# Reading a Basic, Greasy Surface: An Antibody Against a GIY-YIG Nuclease Family Protein

The target here is a bacterial GIY-YIG nuclease family protein, and the site poses a mixed chemical problem. Much of the surface is strongly basic, studded with arginine and lysine, which calls for negative charge from a binder. Beside those charges lies a patch of aromatic and aliphatic side chains, which calls for the opposite: nonpolar groups that fill space. Between them runs a short loop whose exposed backbone offers hydrogen bonds. An antibody has to satisfy all three at once.

Every structure and every outcome below was computed, not measured in a laboratory.

Target sequence: MYYVYILQRKRNSHFYIGYTNNLKKRVKQHQRKDQSRLIYYEAYLSEKIARIRERRLKHYGSAWRALRKRIGA

Starting antibody, heavy and light variable domains: VH: EVQLVESGGDLVKPGGSLKLSCAASGFTFSSYSMSWVRQTPDKRLEWVATIDAELGLTYYPDTVKGRFTISRDNAKNTLYLQMSSLKSEDTAMYYCTRQRTREHPYGREFAYWGQGTSVTVSS VL: NIMMTQSPSSLAVSAGEKVTMNCKSSQSLFHELFQKNMLAWYQQKPGQSPKLLIYWASTRYSGVPDRFTGSGSGTDFTLTISSVQTEDLAVYYCHQSYDFPAQTFGGGTKLEIK

Computed backbone of the complex, before any changes:
Amino acid sequence: MYYVYILQRKRNSHFYIGYTNNLKKRVKQHQRKDQSRLIYYEAYLSEKIARIRERRLKHYGSAWRALRKRIGA
Amino acid sequence: EVQLVESGGDLVKPGGSLKLSCAASGFTFSSYSMSWVRQTPDKRLEWVATIDAELGLTYYPDTVKGRFTISRDNAKNTLYLQMSSLKSEDTAMYYCTRQRTREHPYGREFAYWGQGTSVTVSS
Amino acid sequence: NIMMTQSPSSLAVSAGEKVTMNCKSSQSLFHELFQKNMLAWYQQKPGQSPKLLIYWASTRYSGVPDRFTGSGSGTDFTLTISSVQTEDLAVYYCHQSYDFPAQTFGGGTKLEIK
Repeated sequence: MYYVYILQRKRNSHFYIGYTNNLKKRVKQHQRKDQSRLIYYEAYLSEKIARIRERRLKHYGSAWRALRKRIGA
Repeated sequence: EVQLVESGGDLVKPGGSLKLSCAASGFTFSSYSMSWVRQTPDKRLEWVATIDAELGLTYYPDTVKGRFTISRDNAKNTLYLQMSSLKSEDTAMYYCTRQRTREHPYGREFAYWGQGTSVTVSS
Repeated sequence: NIMMTQSPSSLAVSAGEKVTMNCKSSQSLFHELFQKNMLAWYQQKPGQSPKLLIYWASTRYSGVPDRFTGSGSGTDFTLTISSVQTEDLAVYYCHQSYDFPAQTFGGGTKLEIK
């Protein structure tokens, strides 16, 4: 299972989008560096599809804006 | 030193086809997304195509979608633009460009440009 | 797509004068994930290819002289040349990379030296 996830940093409310095959481990790694919370994730069977999705969310301002509105962030 | 050298521009008739090439040197070619940008006779700049480095995804504006195909050969450090069904409005100087940073969302600016290759579509 | 509008279309100044040119976008170029305005400026001298001057609205690219300053945010951006030199004769283009890959350019501002 491959994950595309979103963290929000407590310090400045900035967002981070990431990709992993181990969501729990990756979230703990981020939290050692800064207080952040997992606010959203998507799961895919295909690694390629998950990487394409992460790329769209990071690269397309409109894709991120639409998702942010949908999830109430 | 980053170098981009375009070739293959020519005079062609409407409906014709042409393949442009861009020879790249001075950087790890396979690590960068590459683009074609054209400059029309009125000096306007227009993005024409992009190919991603890692995933090989290709992107086009509606004005050329279905007629142009961007591709790359990482072994030859060469970028291509296959153009078909050419129209008079495709007349332009075609530039090969490399983005500012490696495959990275923060550095998409066209930091390096070739000299361009001229395409004229006329009867 | 994001429309980019530049003004003025052309201007002429004497060497040593300060020049300001403007770029407006049809929607905000501030990318919340990057915390950057995805706006760049390019210079094209006669007979040459475009050259990147400024990225992220205000960051000078490597080798660009200090007299070139980018400013602005959101939808309104400015390129300023503090003391124009004769080699600054060029067309200047703004460019948005906010909604990659659908990148668009302004129509350009032609700078002439009297």

Residues are numbered sequentially along each chain as shown, not by an antibody numbering scheme. In the starting model, heavy-chain Asp52 and Glu54 formed salt bridges with target Arg55 and Arg51. The light chain covered the greasy patch around target Phe15, Ile17 and Trp64, along with the loop from His59 to Ser62. Each variant below was compared with the running best, the design carrying every substitution kept so far.

## The light-chain loops, CDR-L1 and CDR-L3

As a result of light-chain H31F, predicted affinity increased, and the substitution was kept. His31, in CDR-L1, had hydrogen-bonded to the backbone of target Lys58 and rested against Gly61. Phe31 gave up that hydrogen bond but lay against Lys58, Gly61 and Trp64. A larger, nonpolar ring probably suits this greasy spot better than a polar one.

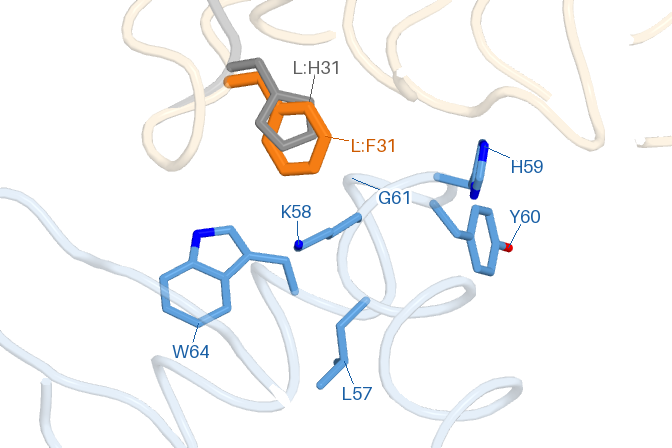
Light-chain H31F, with the old side chain in gray, the new one in orange and target residues, including Lys58, Gly61 and Trp64, in blue. Here and below, any dashes link polar atoms that lie close in one sampled model; the discussion ignores those that don't recur across predictions.

For the light-chain Q35G variant, the interface with the target was predicted to bind worse than the running best, so Gln35 stayed. This CDR-L1 residue had packed against target His14, and glycine, having no side chain, made no lasting contact. Heavy-chain Arg108 also lost its hydrogen bond to the Lys58 backbone. The likeliest reason is simply the missing side chain.

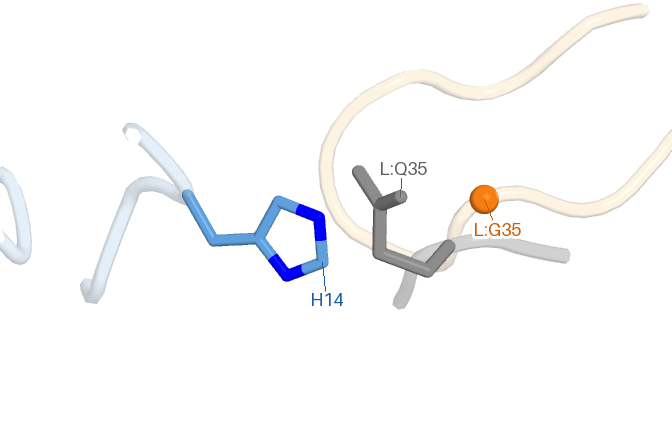
Light-chain Q35G beside target His14.

With light-chain P101W in place, predicted binding fell far below the running best, and the substitution was dropped. Pro101, in CDR-L3, had sat against target Tyr60. The model could not place the tryptophan reliably, so its contacts are unknown. Its much greater bulk may not fit where a compact proline did.

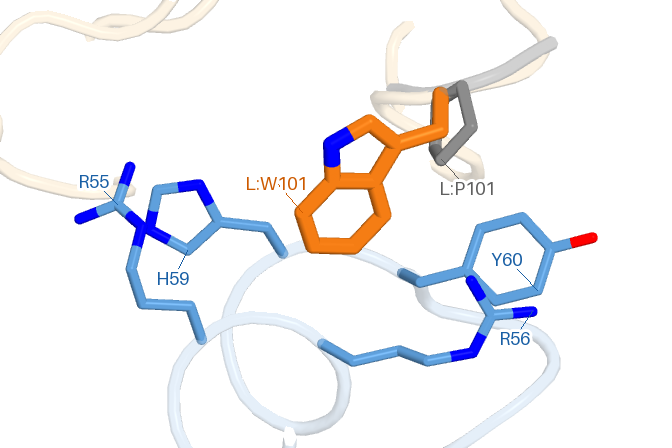
Light-chain P101W, with target Arg55, Arg56, His59 and Tyr60 drawn.

In this model, light-chain D99I appeared to leave the binder much worse at binding the target than the running best, and Asp99 was retained. From CDR-L3, the aspartate side chain had hydrogen-bonded to the backbone of target Gly61 and Ser62 and to Ser62 itself, while also touching Tyr60. The isoleucine had no dependable position in the model. Its side chain cannot form hydrogen bonds, which probably matters here.

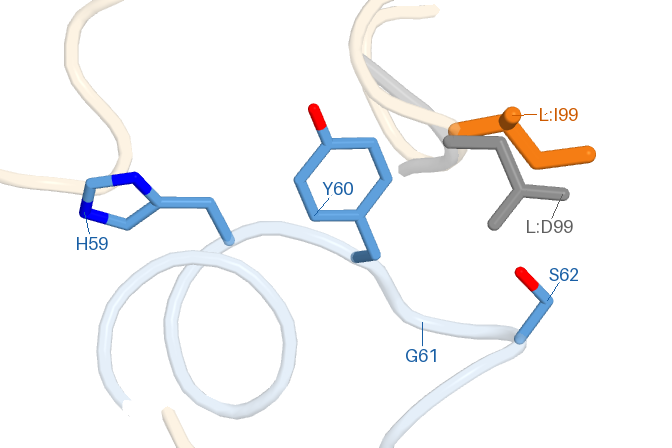
Light-chain D99I near target His59, Tyr60, Gly61 and Ser62.

Light-chain L33S gave a variant whose predicted affinity for the target, set against the running best, was much lower. It was not carried forward. Leu33, in CDR-L1, had nestled among target Phe15, Ile17, Lys58 and Trp64. Serine is smaller and polar, a poor match on paper for such greasy company, though its modelled position was too uncertain to show what it touched.

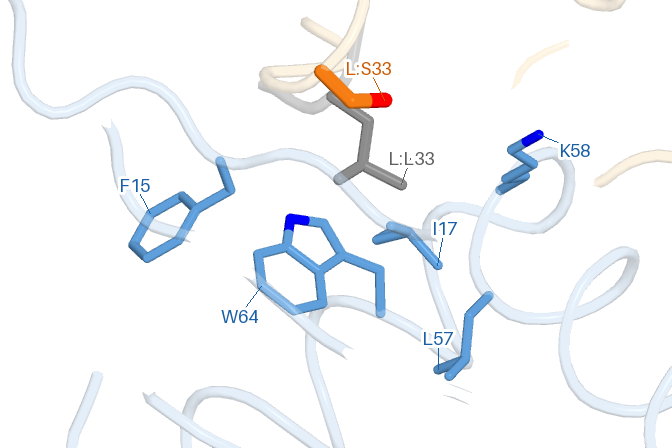
Light-chain L33S, with target Phe15, Ile17, Leu57, Lys58 and Trp64 drawn.

When light-chain L33E, D99E and F100Y were put into the binder together, predicted affinity for the target fell far below the running best, and all three were discarded. Leu33 had filled the greasy patch, Asp99 had hydrogen-bonded to Gly61 and Ser62, and Phe100 in CDR-L3 had paired backbone to backbone with target His59 while packing against it. None of the replacements was placed with confidence. A charged glutamate among nonpolar residues is a plausible culprit, but the variant cannot separate the three effects.

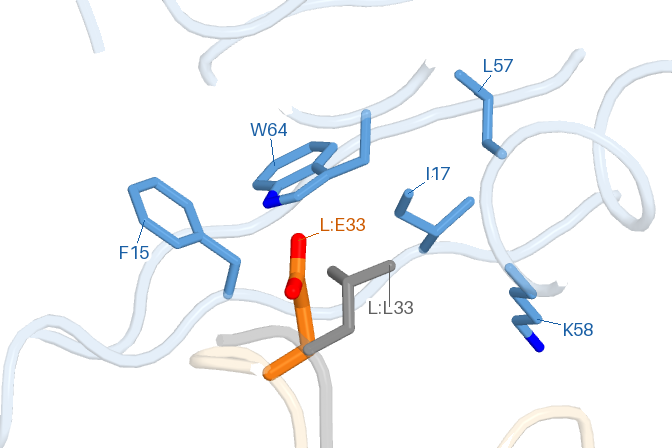
Light-chain L33E, from the variant that also carried D99E and F100Y, laid onto the earlier design's pose near target Phe15, Ile17 and Trp64.

As a result of light-chain D99Y, predicted affinity decreased greatly against the running best, so Asp99 stayed once more. The aspartate's hydrogen bonds to Gly61 and Ser62 were again what stood to be lost. Tyrosine can hydrogen-bond too, but it is far larger and carries no charge, so it is probably a poor stand-in. The model gave no trustworthy position for it.

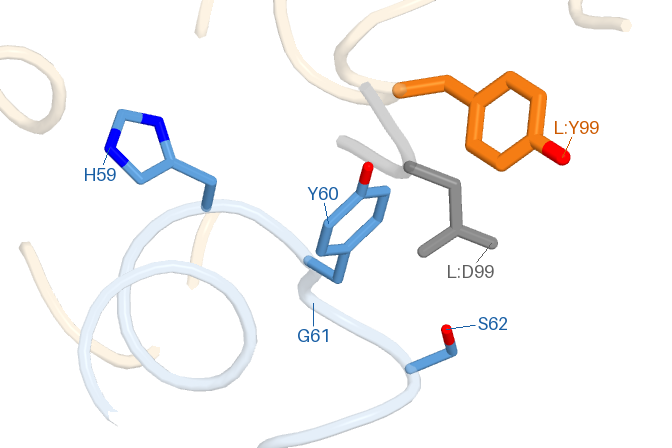
Light-chain D99Y near target His59, Tyr60, Gly61 and Ser62.

For the light-chain Y98F variant, the interface with the target was predicted to bind better than the running best, and Phe98 was carried forward. Tyr98, in CDR-L3, had used its side chain to hydrogen-bond with target Arg65 and the Gly61 backbone. Phe98 lost both bonds but kept the packing against Gly61 and Arg65 and the backbone-to-backbone bond with Gly61. The nonpolar ring may be the better fit, with the hydroxyl adding little.

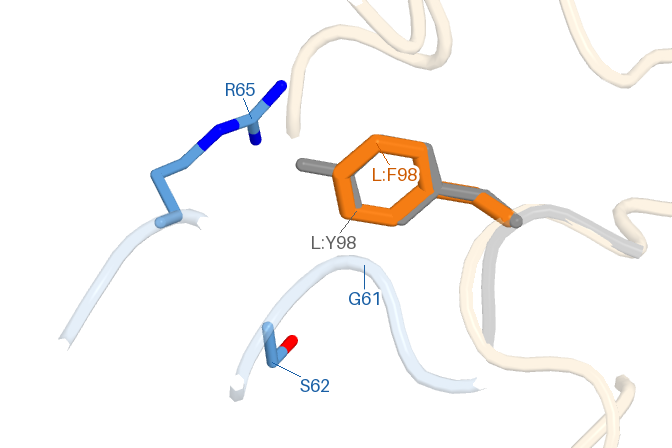
Light-chain Y98F, with target Gly61, Ser62 and Arg65 drawn.

## The heavy-chain loops, CDR-H2 and CDR-H3

With heavy-chain E54L in place, predicted binding fell far below the running best, and Glu54 was kept. This CDR-H2 residue had formed salt bridges with target Arg51 and Arg55. Leucine carries no charge and cannot replace them, which is the probable reason for the loss, although its own position was not modelled with confidence.

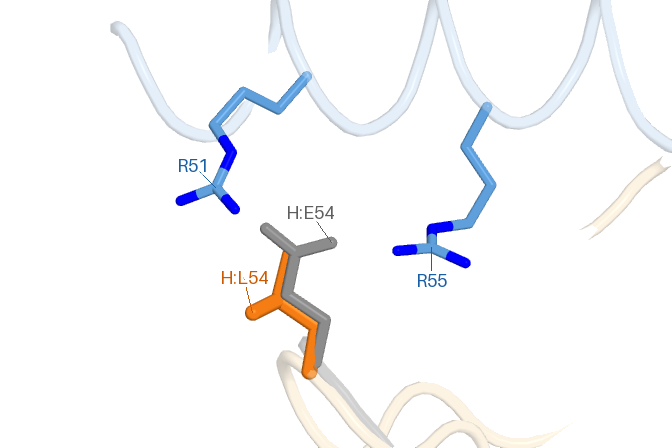
Heavy-chain E54L laid onto the earlier design's pose, with target Arg51 and Arg55 drawn.

In this model, heavy-chain E103G appeared to leave the binder worse at binding the target than the running best, and it was not kept. Neither Glu103, in CDR-H3, nor its glycine replacement made a steady contact with the target. The only recorded change was nearby, where heavy-chain Pro105 no longer packed against Lys58. Removing a negative charge opposite a basic protein might contribute, but the contacts do not settle it.

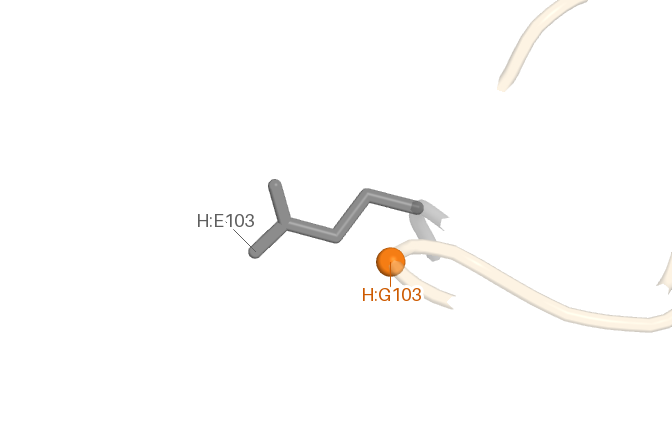
Heavy-chain E103G, with no target residue close enough to be drawn.

Heavy-chain R108K gave a variant whose predicted affinity for the target was similar to that of the running best, so the design was left unchanged. Arg108, in CDR-H3, had hydrogen-bonded to the backbone of target Lys58 and His59 and rested on His59. Lysine kept only a glancing touch on His59. Both residues are positively charged, but the contacts do not explain why losing those bonds cost so little.

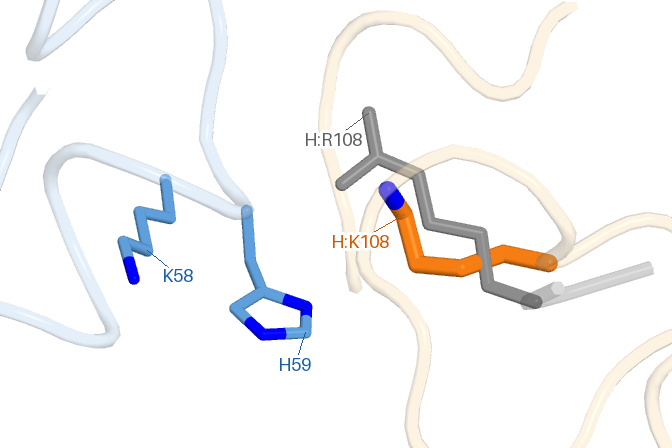
Heavy-chain R108K beside target Lys58 and His59.

## Light-chain positions 33, 99 and 31

When light-chain L33A was put into the binder, predicted affinity for the target fell far below the running best, and Leu33 remained. Leucine had packed against target Phe15, Ile17 and Lys58. Alanine only grazed Phe15, Ile17 and Trp64, and heavy-chain Pro105 lost its packing against Lys58 and His59. Alanine is nonpolar, so size is the likelier problem: it is probably too small to fill the space.

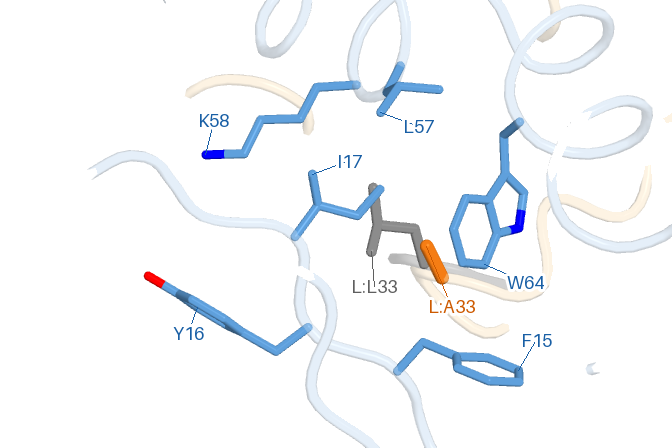
Light-chain L33A, with target Phe15, Tyr16, Ile17, Leu57, Lys58 and Trp64 drawn.

As a result of light-chain D99Y, now tried alongside Phe98, predicted affinity decreased relative to the running best, and Asp99 was kept. This time the tyrosine could be placed. It packed against Ser62 but made none of the aspartate's hydrogen bonds. Light-chain Phe31 and heavy-chain Arg108 gained packing on the target loop, while Phe100 lost its backbone bond to His59. The new packing apparently did not make up for the lost polar contacts.

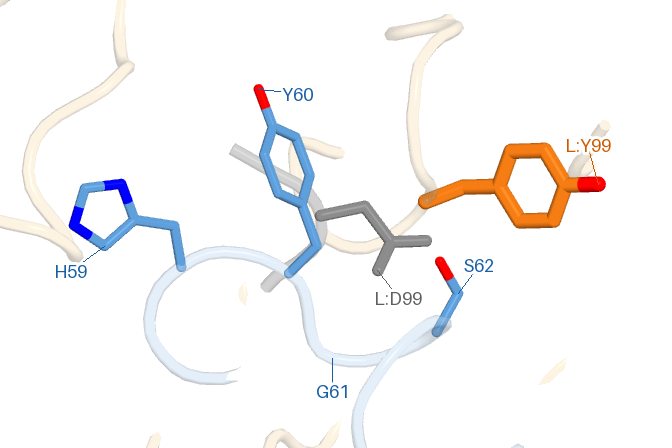
Light-chain D99Y in the design carrying Phe98, near target His59, Tyr60, Gly61 and Ser62.

For the light-chain F31Y variant, the interface with the target was predicted to bind worse than the running best, so Phe31 stayed. Tyr31 kept the packing against Lys58, Gly61 and Trp64, and its side chain even added hydrogen bonds to the backbone of Leu57 and Lys58. Those gains do not explain the result. The added polarity may simply be unwelcome in a greasy setting.

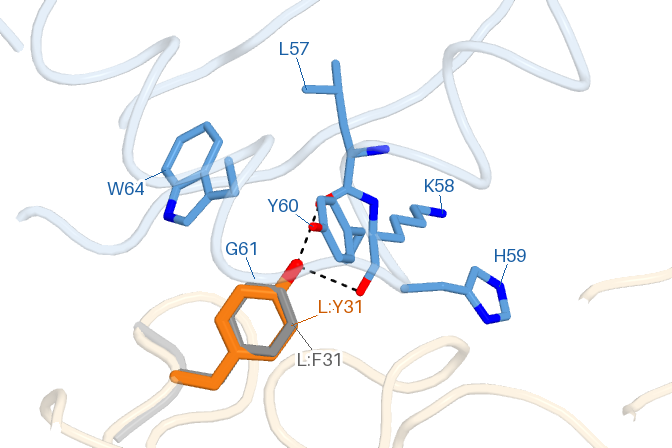
Light-chain F31Y, with target Leu57, Lys58, His59, Tyr60, Gly61 and Trp64 drawn.

## Across both chains: CDR-H3 and CDR-L1 with CDR-L3

With heavy-chain P105L in place, predicted binding stayed about level with the running best, and the substitution was not carried forward. Pro105 had packed against target Lys58 and His59, whereas Leu105 made no steady contact. Meanwhile, heavy-chain Glu103 gained a salt bridge with Arg55, a pairing of opposite charges that may have offset the loss.

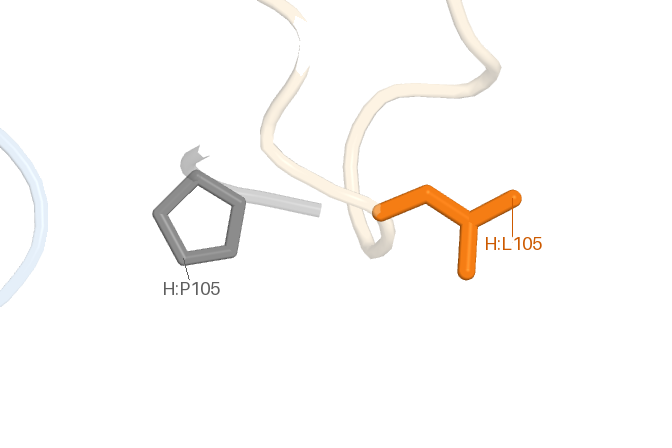
Heavy-chain P105L, with the old binder laid onto the new pose and no target residue close enough to be drawn.

In this model, light-chain Q35S appeared to leave the binder worse at binding the target than the running best, and Gln35 was retained. Glutamine had both hydrogen-bonded to target His14 and packed against it. Serine kept the hydrogen bond but not the packing, probably because its side chain is shorter.

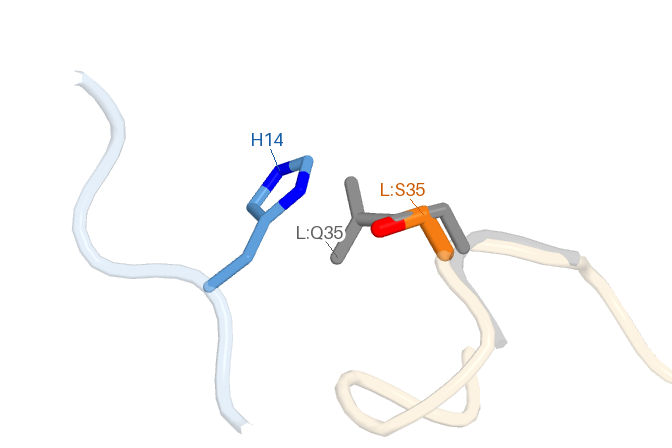
Light-chain Q35S beside target His14.

Heavy-chain Y106G, combined with light-chain L33I and F100S, gave a variant whose predicted affinity for the target was much higher than that of the running best, and all three were kept. Residue 106, in CDR-H3, had no steady target contact before or after. Ile33 held on to Phe15 and Ile17 and exchanged Lys58 for Trp64, while Ser100 preserved both the backbone pairing and the packing with His59. Phe31 also reached Tyr60. Isoleucine is as large and nonpolar as leucine, which fits the patch, but the contacts do not show which substitution drove so large a gain.

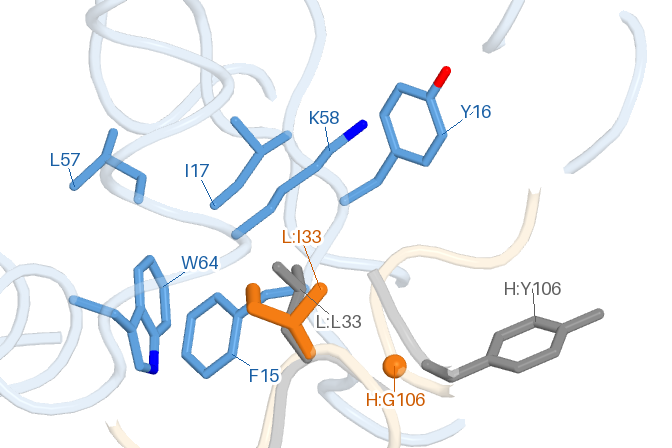
Light-chain L33I and heavy-chain Y106G, with target Phe15, Tyr16, Ile17, Leu57, Lys58 and Trp64 drawn.

That variant was the overall best, predicted to bind far better than the starting antibody. It carries light-chain H31F, L33I, Y98F and F100S, and heavy-chain Y106G.

Final antibody, heavy and light variable domains: VH: EVQLVESGGDLVKPGGSLKLSCAASGFTFSSYSMSWVRQTPDKRLEWVATIDAELGLTYYPDTVKGRFTISRDNAKNTLYLQMSSLKSEDTAMYYCTRQRTREHPGGREFAYWGQGTSVTVSS VL: NIMMTQSPSSLAVSAGEKVTMNCKSSQSLFFEIFQKNMLAWYQQKPGQSPKLLIYWASTRYSGVPDRFTGSGSGTDFTLTISSVQTEDLAVYYCHQSFDSPAQTFGGGTKLEIK

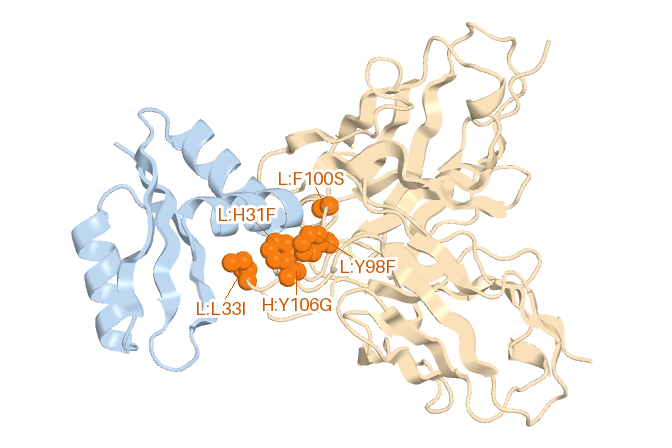
The whole final complex, with the target in pale blue, the binder in pale orange and the side chains that differ from the start shown as orange spheres.

## What this target wants from a binder

The predictions favor negative charge from the heavy chain against the target's arginines. Glu54 should stay acidic, since leucine there was costly. Asp52, which pairs with Arg55, looks similar in role but was never tested. Glu103 also seems worth keeping, for reasons less clear.

On the light chain, position 33 wants a sizeable nonpolar side chain against Phe15 and Ile17. Serine and alanine both did badly, glutamate failed in company, and isoleucine succeeded in company. Positions 31 and 98 favor phenylalanine, even where tyrosine offered extra hydrogen bonds.

Polar precision matters at two places. Asp99 serves the Gly61 and Ser62 loop, and neither isoleucine nor tyrosine replaced it. Gln35 appears to need its full length to both pack against and hydrogen-bond with His14. Pro101 should stay compact, as tryptophan was strongly disfavored.

Heavy-chain positions 105 and 108 look more forgiving, given how little leucine and lysine changed there. Serine at light-chain 100 and glycine at heavy-chain 106 arrived together with isoleucine at 33, so their separate value remains open. The things to avoid are polarity or too little bulk in the greasy patch, and the loss of acidic groups that meet the arginines or the loop.